# Substitutions in a minibinder against a Drosophila C-type lectin domain-containing protein

Target, a C-type lectin domain-containing protein from Drosophila: MPTPTDPSQLVESNRTVVNVDAESKYQTNFPIQIGNKFYRAETNLKANWHQAAHNCRKLGGHLLNIESSTEMDVILSVIPSSRYWTSGNCLAKDRVWISIAAGEAMPYLRWQEGEPNNLFGEEFCVEIKRTLLNDEDCGANLNYICEAKTL

Starting minibinder: MEQEVYIRRDEEGNATVFLQRRSSESMFVTLLSEEDMRKVNSMTAESIVQFVRDKGIEFTAVKVLN

Binding was never measured, and all structures and outcomes described here are computed predictions.

## Leu31Glu

The Leu31Glu candidate, set against the starting design, was a weaker predicted binder. Leu31, on the binder's third strand, had rested against Val74 in a target helix, and with glutamate there no reliable complex was predicted. A charged group probably made a poor partner for the nonpolar valine. The starting design remained the parent, the best design so far and the basis for the next candidate.

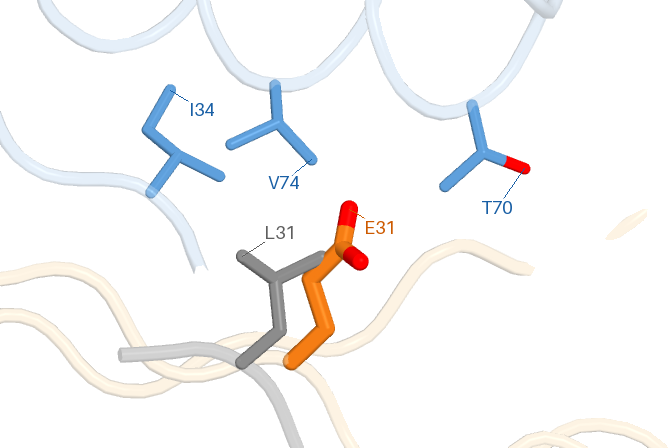
Leu31Glu, with the old side chain in gray, the new one in orange and target residues Ile34, Thr70 and Val74 in blue. The close-ups each come from a single predicted structure, whose polar contacts are dashed; a bond that most other predictions lack is treated as absent in the text.

## Phe18Ile+Phe28Pro

Given Phe18Ile+Phe28Pro, predicted binding dropped sharply. Phe18, on the binder's second strand, had covered target Val74, Ser77 and Val78, while Phe28, on the third, had lain against target Gln27 and Gln33. The candidate could not be placed with confidence. Isoleucine offers less surface than an aromatic ring, and proline tends to distort a strand, so either substitution could have been responsible.

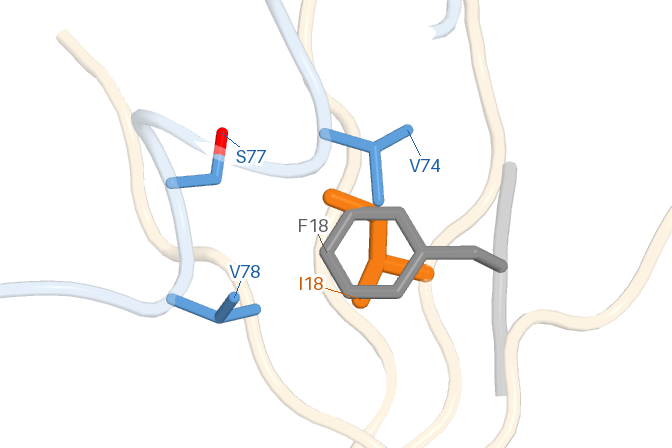
Phe18Ile overlaid on the parent's pose, with target Val74, Ser77 and Val78.

## Glu25Met+Val29Tyr

The Glu25Met+Val29Tyr candidate's predicted affinity decreased greatly. Binder Val29, on the third strand, had made backbone hydrogen bonds with target Gln33 and Gly35 and leaned on Ile34. Glu25, in a binder loop, had only grazed target Pro31. No dependable binding mode remained. Tyrosine may have been too large for the valine's place, but this pair could not separate that effect from the loop substitution.

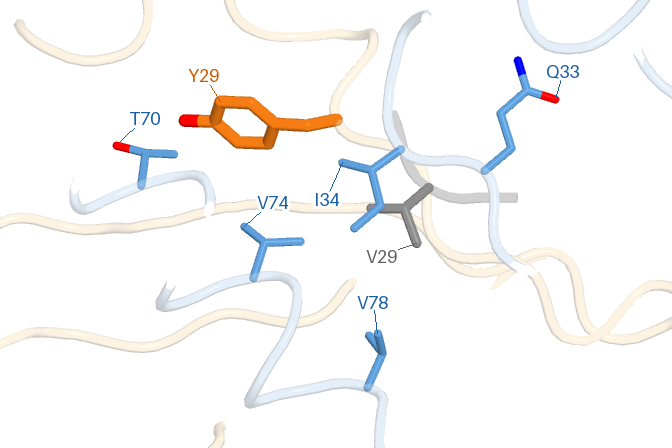
Val29Tyr overlaid on the parent's pose, with target Gln33, Ile34, Val74 and Val78.

## Met27Gln+Asp36Glu

By the model's reckoning, Met27Gln+Asp36Glu gave a much weaker binder than the parent. Binder Met27, on the third strand, had paired its backbone with target Pro31 and Gln33 and set its side chain against Ile32 and Val78. Asp36, in the binder's first helix, had no consistent contact. The candidate's placement was uncertain. A polar amide at a hydrophobic site seemed the likelier cause, although neither substitution was tested alone.

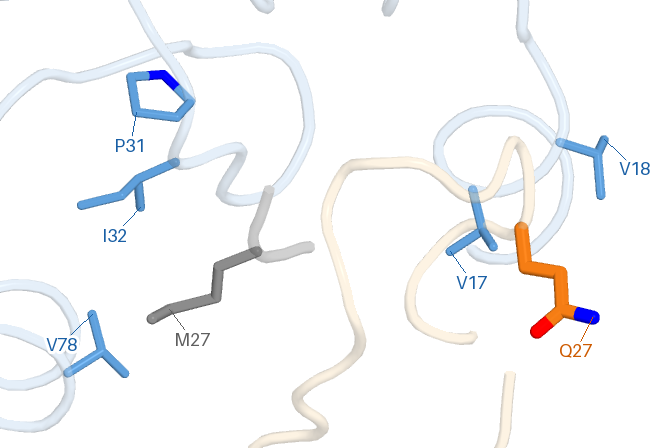
Met27Gln overlaid on the parent's pose, with target Pro31, Ile32 and Val78.

## Met27His

As for Met27His, the binder ended up with far worse predicted binding, and no clear position on the target. Histidine has the same backbone groups for pairing with target Pro31 and Gln33, which pointed to the side chain. Its rigid, polar ring probably could not settle against target Ile32 and Val78 as flexible, nonpolar methionine had.

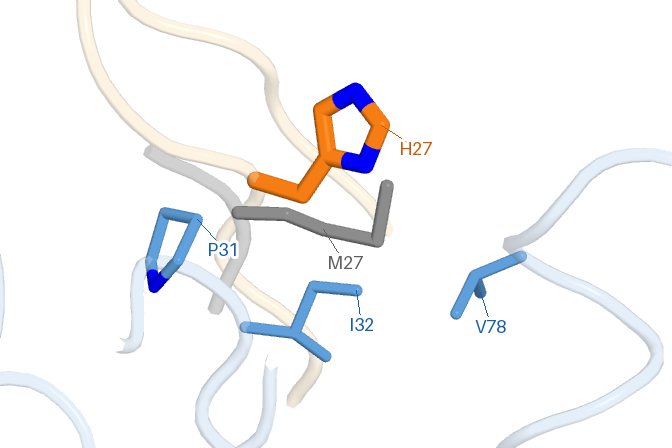
Met27His beside target Pro31, Ile32 and Val78.

## Val29Met

Compared with the parent, the Val29Met candidate was predicted to be a weaker binder. Valine had sat against target Ile34 while its backbone bonded to Gln33 and Gly35, whereas methionine yielded no trustworthy complex. Hydrophobicity alone was apparently insufficient. Valine is short and beta-branched, which favors a strand conformation and may have let the two backbones approach closely.

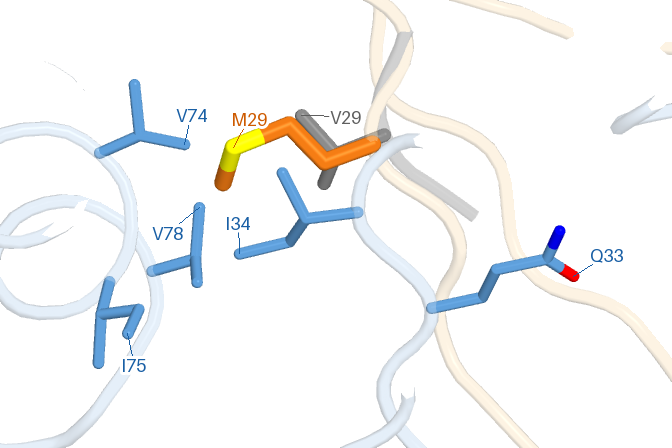
Val29Met overlaid on the parent's pose, with target Gln33, Ile34 and Val74.

## Glu25Met

With Glu25Met alone, modelled binding fell steeply. The binder's loop glutamate had barely reached target Pro31, yet its replacement left the complex poorly defined. That slight contact did not explain the loss. The result also meant that the earlier Glu25Met+Val29Tyr outcome could not be assigned to the tyrosine.

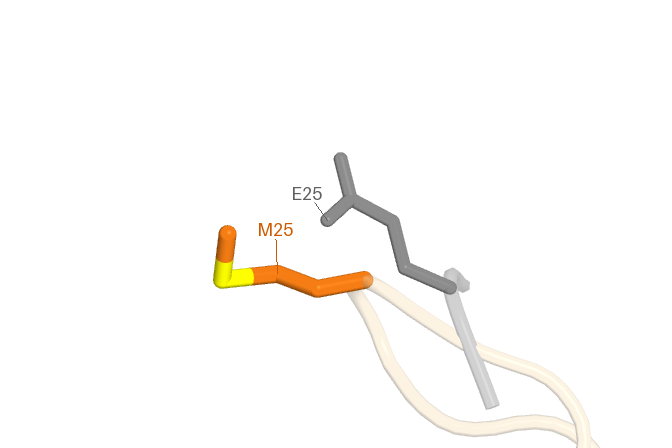
Glu25Met, with no target residue near enough to be drawn.

## Arg21Leu

The Arg21Leu candidate's computed affinity decreased markedly. Arg21, on the binder's second strand, had no stable contact with the target, but with leucine the binder could not be positioned reliably. The contacts offered no reason, though an effect on the binder's own fold or charge was possible.

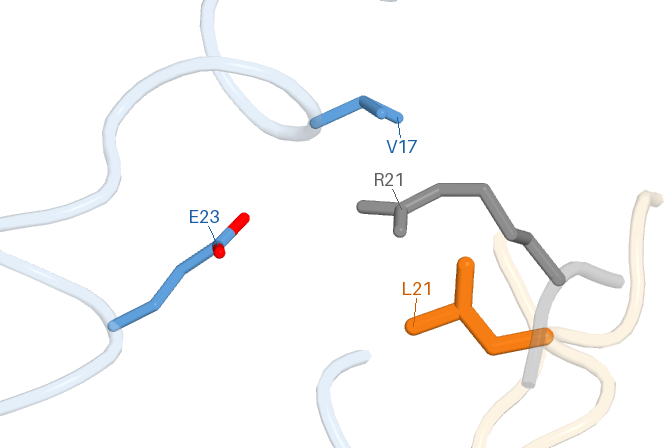
Arg21Leu overlaid on the parent's pose, with target Val17 and Glu23.

## Ser26Gly

The model rated Ser26Gly about as good a binder as the parent. Ser26, in the loop before the binder's third strand, had brushed target Gln27 and Pro31, and glycine kept only the light touch on Pro31. The serine side chain seemed to contribute little in this background. The parent was retained.

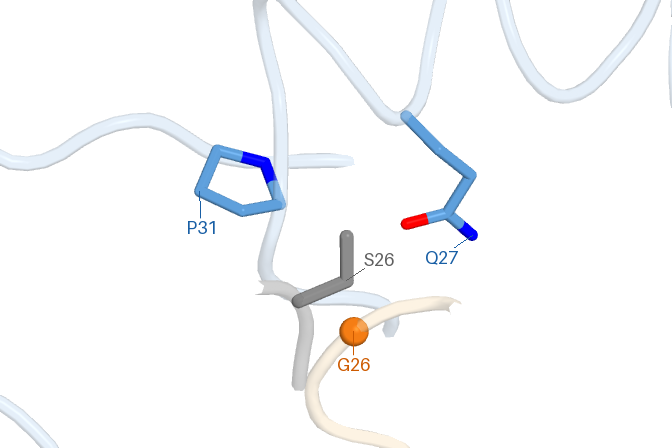
Ser26Gly beside target Gln27 and Pro31.

## Arg21Ile

Arg21Ile left the binder with worse predicted binding. The arginine had no persistent target contact to lose, and the candidate had no well-defined placement, so the cause again stayed unclear. Both nonpolar replacements at binder position 21 had fared poorly, hinting that charge or polarity mattered there.

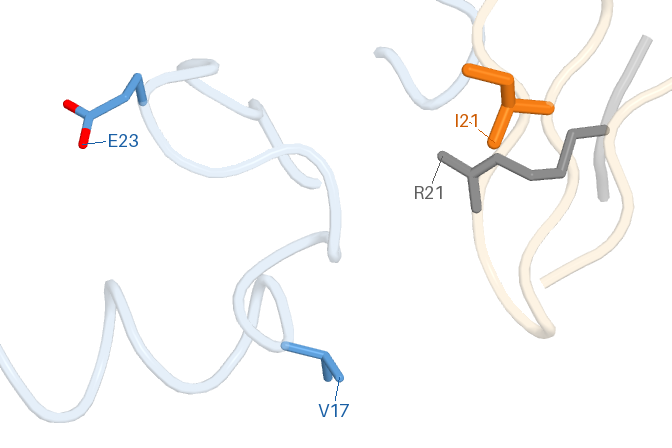
Arg21Ile with target Val17 and Glu23.

## Thr16Ile

The Thr16Ile candidate, set against the parent, was a stronger predicted binder. Thr16, on the binder's second strand, had only skimmed target Thr70 and Val74. Isoleucine instead pressed against target Asp73, and the binder shifted on the target. It kept threonine's strand-favoring branch while adding nonpolar bulk, which plausibly gave a closer fit to the helix. In this complex, binder Arg8 and Ser26 made hydrogen bonds to target Ser77 and Gln27, respectively. The candidate became the parent.

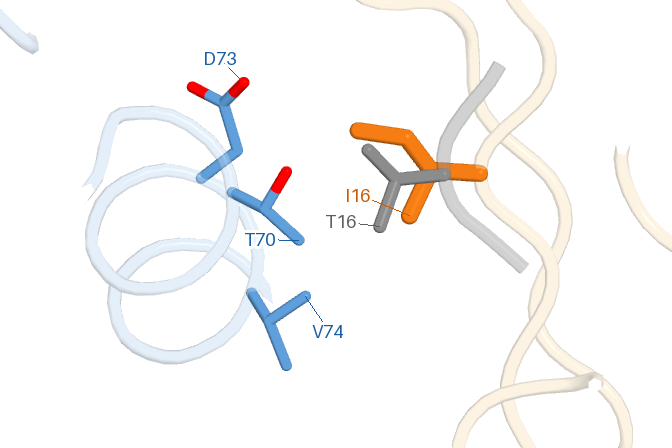
Thr16Ile beside target Thr70, Asp73 and Val74.

## Ser26Trp+Phe28Leu

Given Ser26Trp+Phe28Leu, predicted binding dropped far below that of the new parent. Binder Ser26 had hydrogen-bonded to target Gln27, and binder Phe28 had rested on target Gln33. The candidate had no convincing bound arrangement. One substitution added bulk to the loop and the other removed a ring from the strand, and this pair alone could not show which mattered.

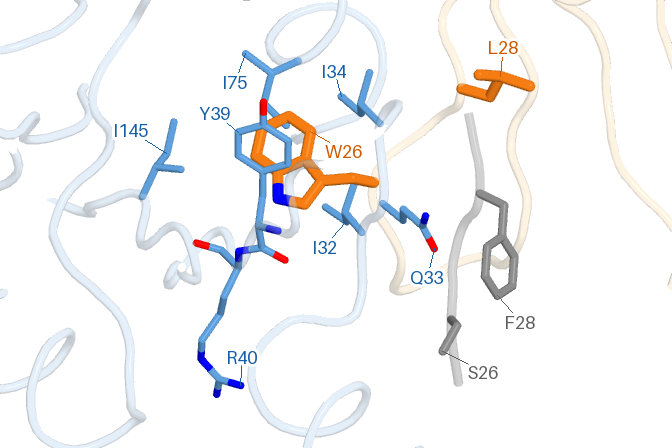
Ser26Trp+Phe28Leu overlaid on the parent's pose, with target residues including Ile32, Gln33 and Ile34.

## Ser26Trp

The Ser26Trp candidate's modelled affinity decreased greatly. Serine's hydrogen bond to target Gln27 gave way to an uncertain complex, perhaps because the large indole could not be accommodated where the loop approached the target. Tryptophan was thus sufficient for a large loss, leaving the effect of Phe28Leu open.

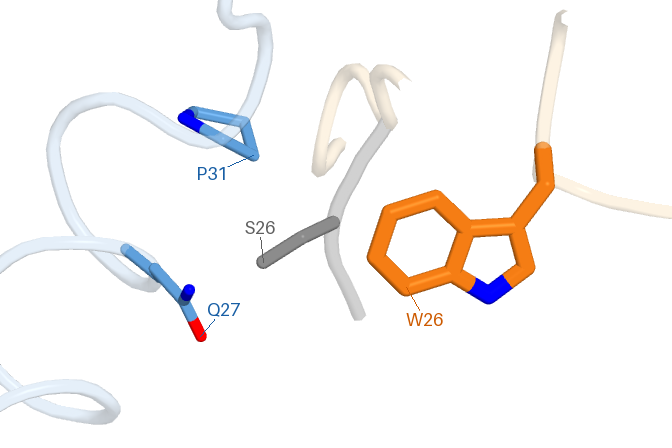
Ser26Trp overlaid on the parent's pose, with target Gln27 and Pro31.

## Arg8His+Leu65Ser

By the model's reckoning, Arg8His+Leu65Ser was a far weaker binder than the parent. Arg8, on the binder's first strand, had lain along target Asp73 and hydrogen-bonded to Ser77. Leu65, on its fourth strand, had just reached the same serine. No secure placement emerged. Histidine is shorter than arginine and mostly uncharged, so it may have suited this acidic spot less well, but a contribution from Leu65Ser could not be excluded.

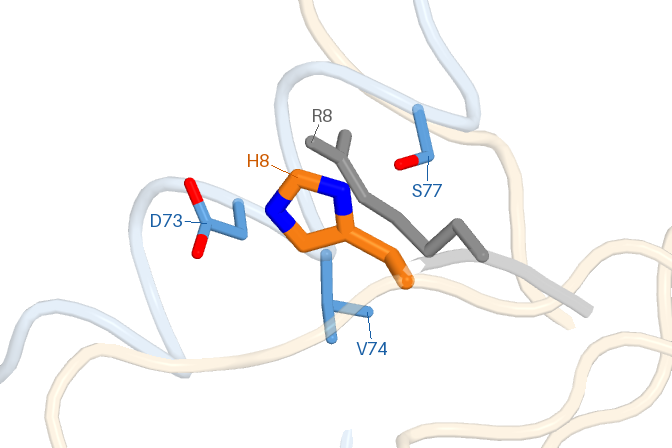
Arg8His overlaid on the parent's pose, with target Asp73, Val74 and Ser77.

## Ser26Asn

As for Ser26Asn, the binder ended up with better predicted binding. Serine's hydrogen bond to target Gln27 was replaced by only glancing contacts with Gln27 and Pro31, so the contacts did not account for the gain. Asparagine readily adopts turn conformations and may have suited the binder's loop. It was carried forward alongside Thr16Ile.

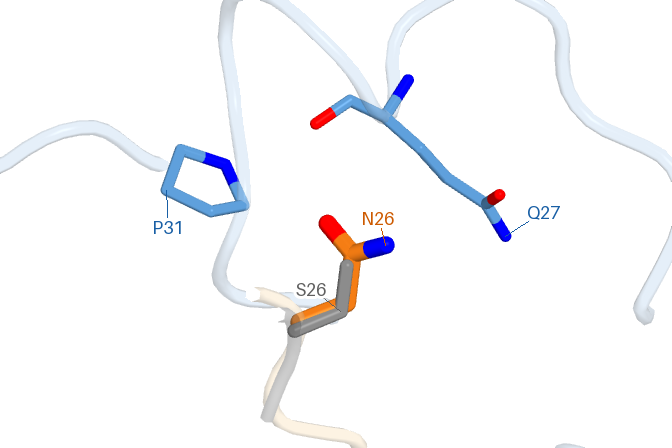
Ser26Asn near target Gln27 and Pro31, with the earlier binder overlaid on the candidate's pose.

## Ile16Arg

Compared with the parent, Ile16Arg was predicted to be a much weaker binder. Isoleucine had fitted against target Asp73, and although arginine could in principle pair with that aspartate, no reliable complex formed in the model. A long, charged side chain may have been hard to fit there, especially with binder Arg8 already against Asp73.

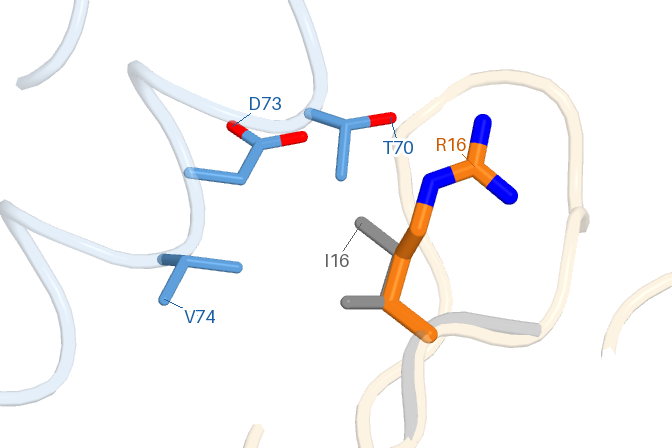
Ile16Arg overlaid on the parent's pose, with target Thr70, Asp73 and Val74.

## Gln20Val+Phe28Leu

The Gln20Val+Phe28Leu candidate's predicted affinity increased greatly. On the binder's second strand, Val20 made only marginal contact with target Val78, as glutamine had. Binder Leu28 stayed against target Gln33 but lacked phenylalanine's contact with Gln27. These contacts did not explain so large a gain. Valine may have steadied the strand, or leucine may have fitted more easily, but neither was tested alone. Both passed into the new parent.

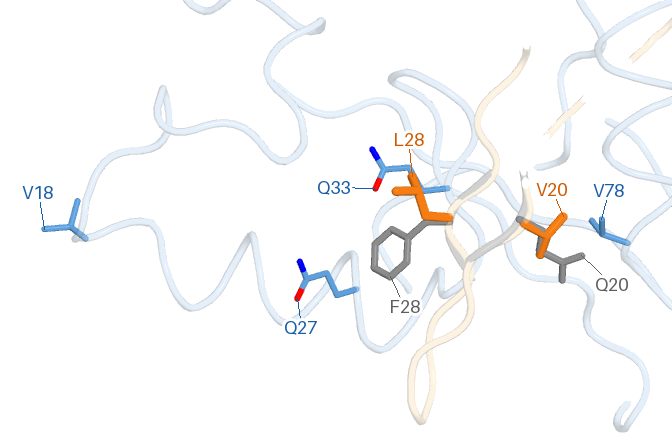
Gln20Val+Phe28Leu with target Val18, Gln27, Gln33 and Val78.

## Asn26Trp

With Asn26Trp, computed binding fell sharply. Asparagine had lightly touched target Gln27 and Pro31, whereas tryptophan found no lasting contact and the binder sat differently on the target. Together with Ser26Trp, this suggested a size limit in a loop that had accepted glycine, serine and asparagine.

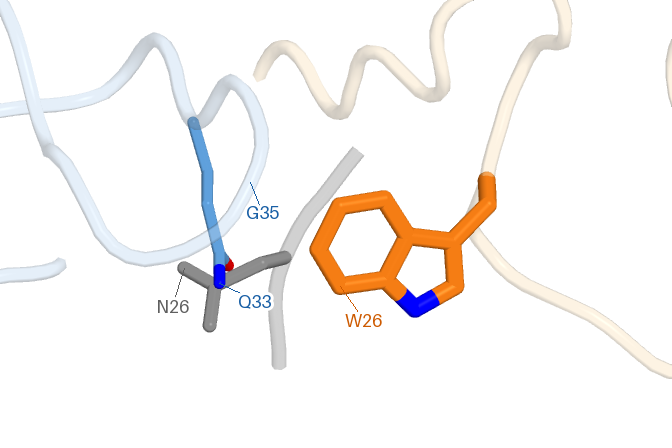
Asn26Trp with target Gln33 and Gly35, the earlier binder overlaid on the candidate's pose.

## Arg8Tyr+Val29Gln

The model rated Arg8Tyr+Val29Gln a far weaker binder than the parent. Binder Arg8 had met target Asp73 and hydrogen-bonded to Ser77, while binder Val29 had paired its backbone with target Gln33 and rested on Ile34. The candidate's position was unresolved. Losing the positive charge near the aspartate or putting an amide beside the isoleucine could each have hurt, and their shares were unknown.

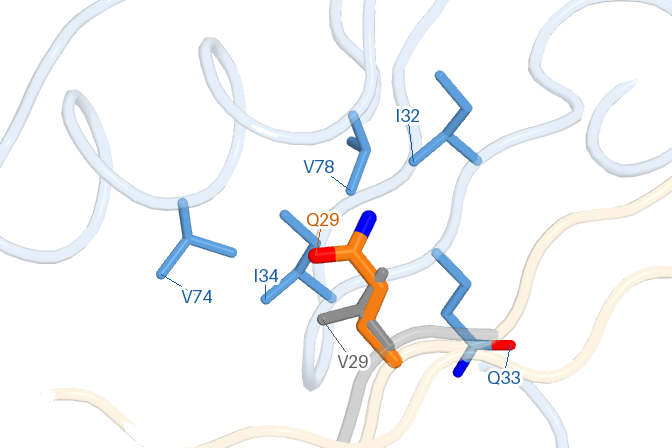
Val29Gln overlaid on the parent's pose, with target Ile32, Gln33, Ile34 and Val74.

## Thr16Ile+Gln20Val+Ser26Asn+Phe28Leu

The best design overall carried these four substitutions. It had a confidently modelled interface and was predicted to bind far better than the starting design.

Final sequence: MEQEVYIRRDEEGNAIVFLVRRSSENMLVTLLSEEDMRKVNSMTAESIVQFVRDKGIEFTAVKVLN

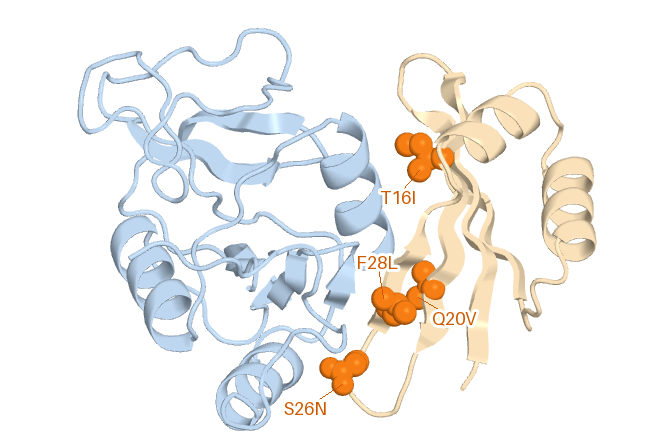
The whole final complex, with the target in pale blue, the binder in pale orange and the side chains that differ from the start as orange spheres.

## What the predictions favored

The predictions favored a binder that paired one strand with the target's backbone around Pro31 and Gln33 and laid nonpolar side chains over the adjoining strand and helix. Binder Met27 and Val29 did both jobs, with flexible methionine against target Ile32 and Val78 and compact valine against Ile34. The binder's aromatic Phe18 covered target Val74, Ser77 and Val78, and its aliphatic Leu31 also met Val74. On the polar part of that helix, binder Ile16 and the long, positive Arg8 lay against target Asp73, while Arg8 and Leu65 reached target Ser77.

Elsewhere on the binder, the models preferred a small loop residue at position 26, with asparagine the best of those tried, and Val20 together with Leu28. They also favored keeping Arg21 and Glu25, despite little or no direct contact.

The clearest things to avoid, each predicted to weaken binding alone, were tryptophan at binder position 26, arginine at 16, glutamate at 31, histidine at 27, the longer methionine at 29, and the nonpolar replacements tried at 21 and 25. Replacing Arg8 or Phe18, or putting proline at 28, also looked unfavorable, but that evidence came only from paired substitutions.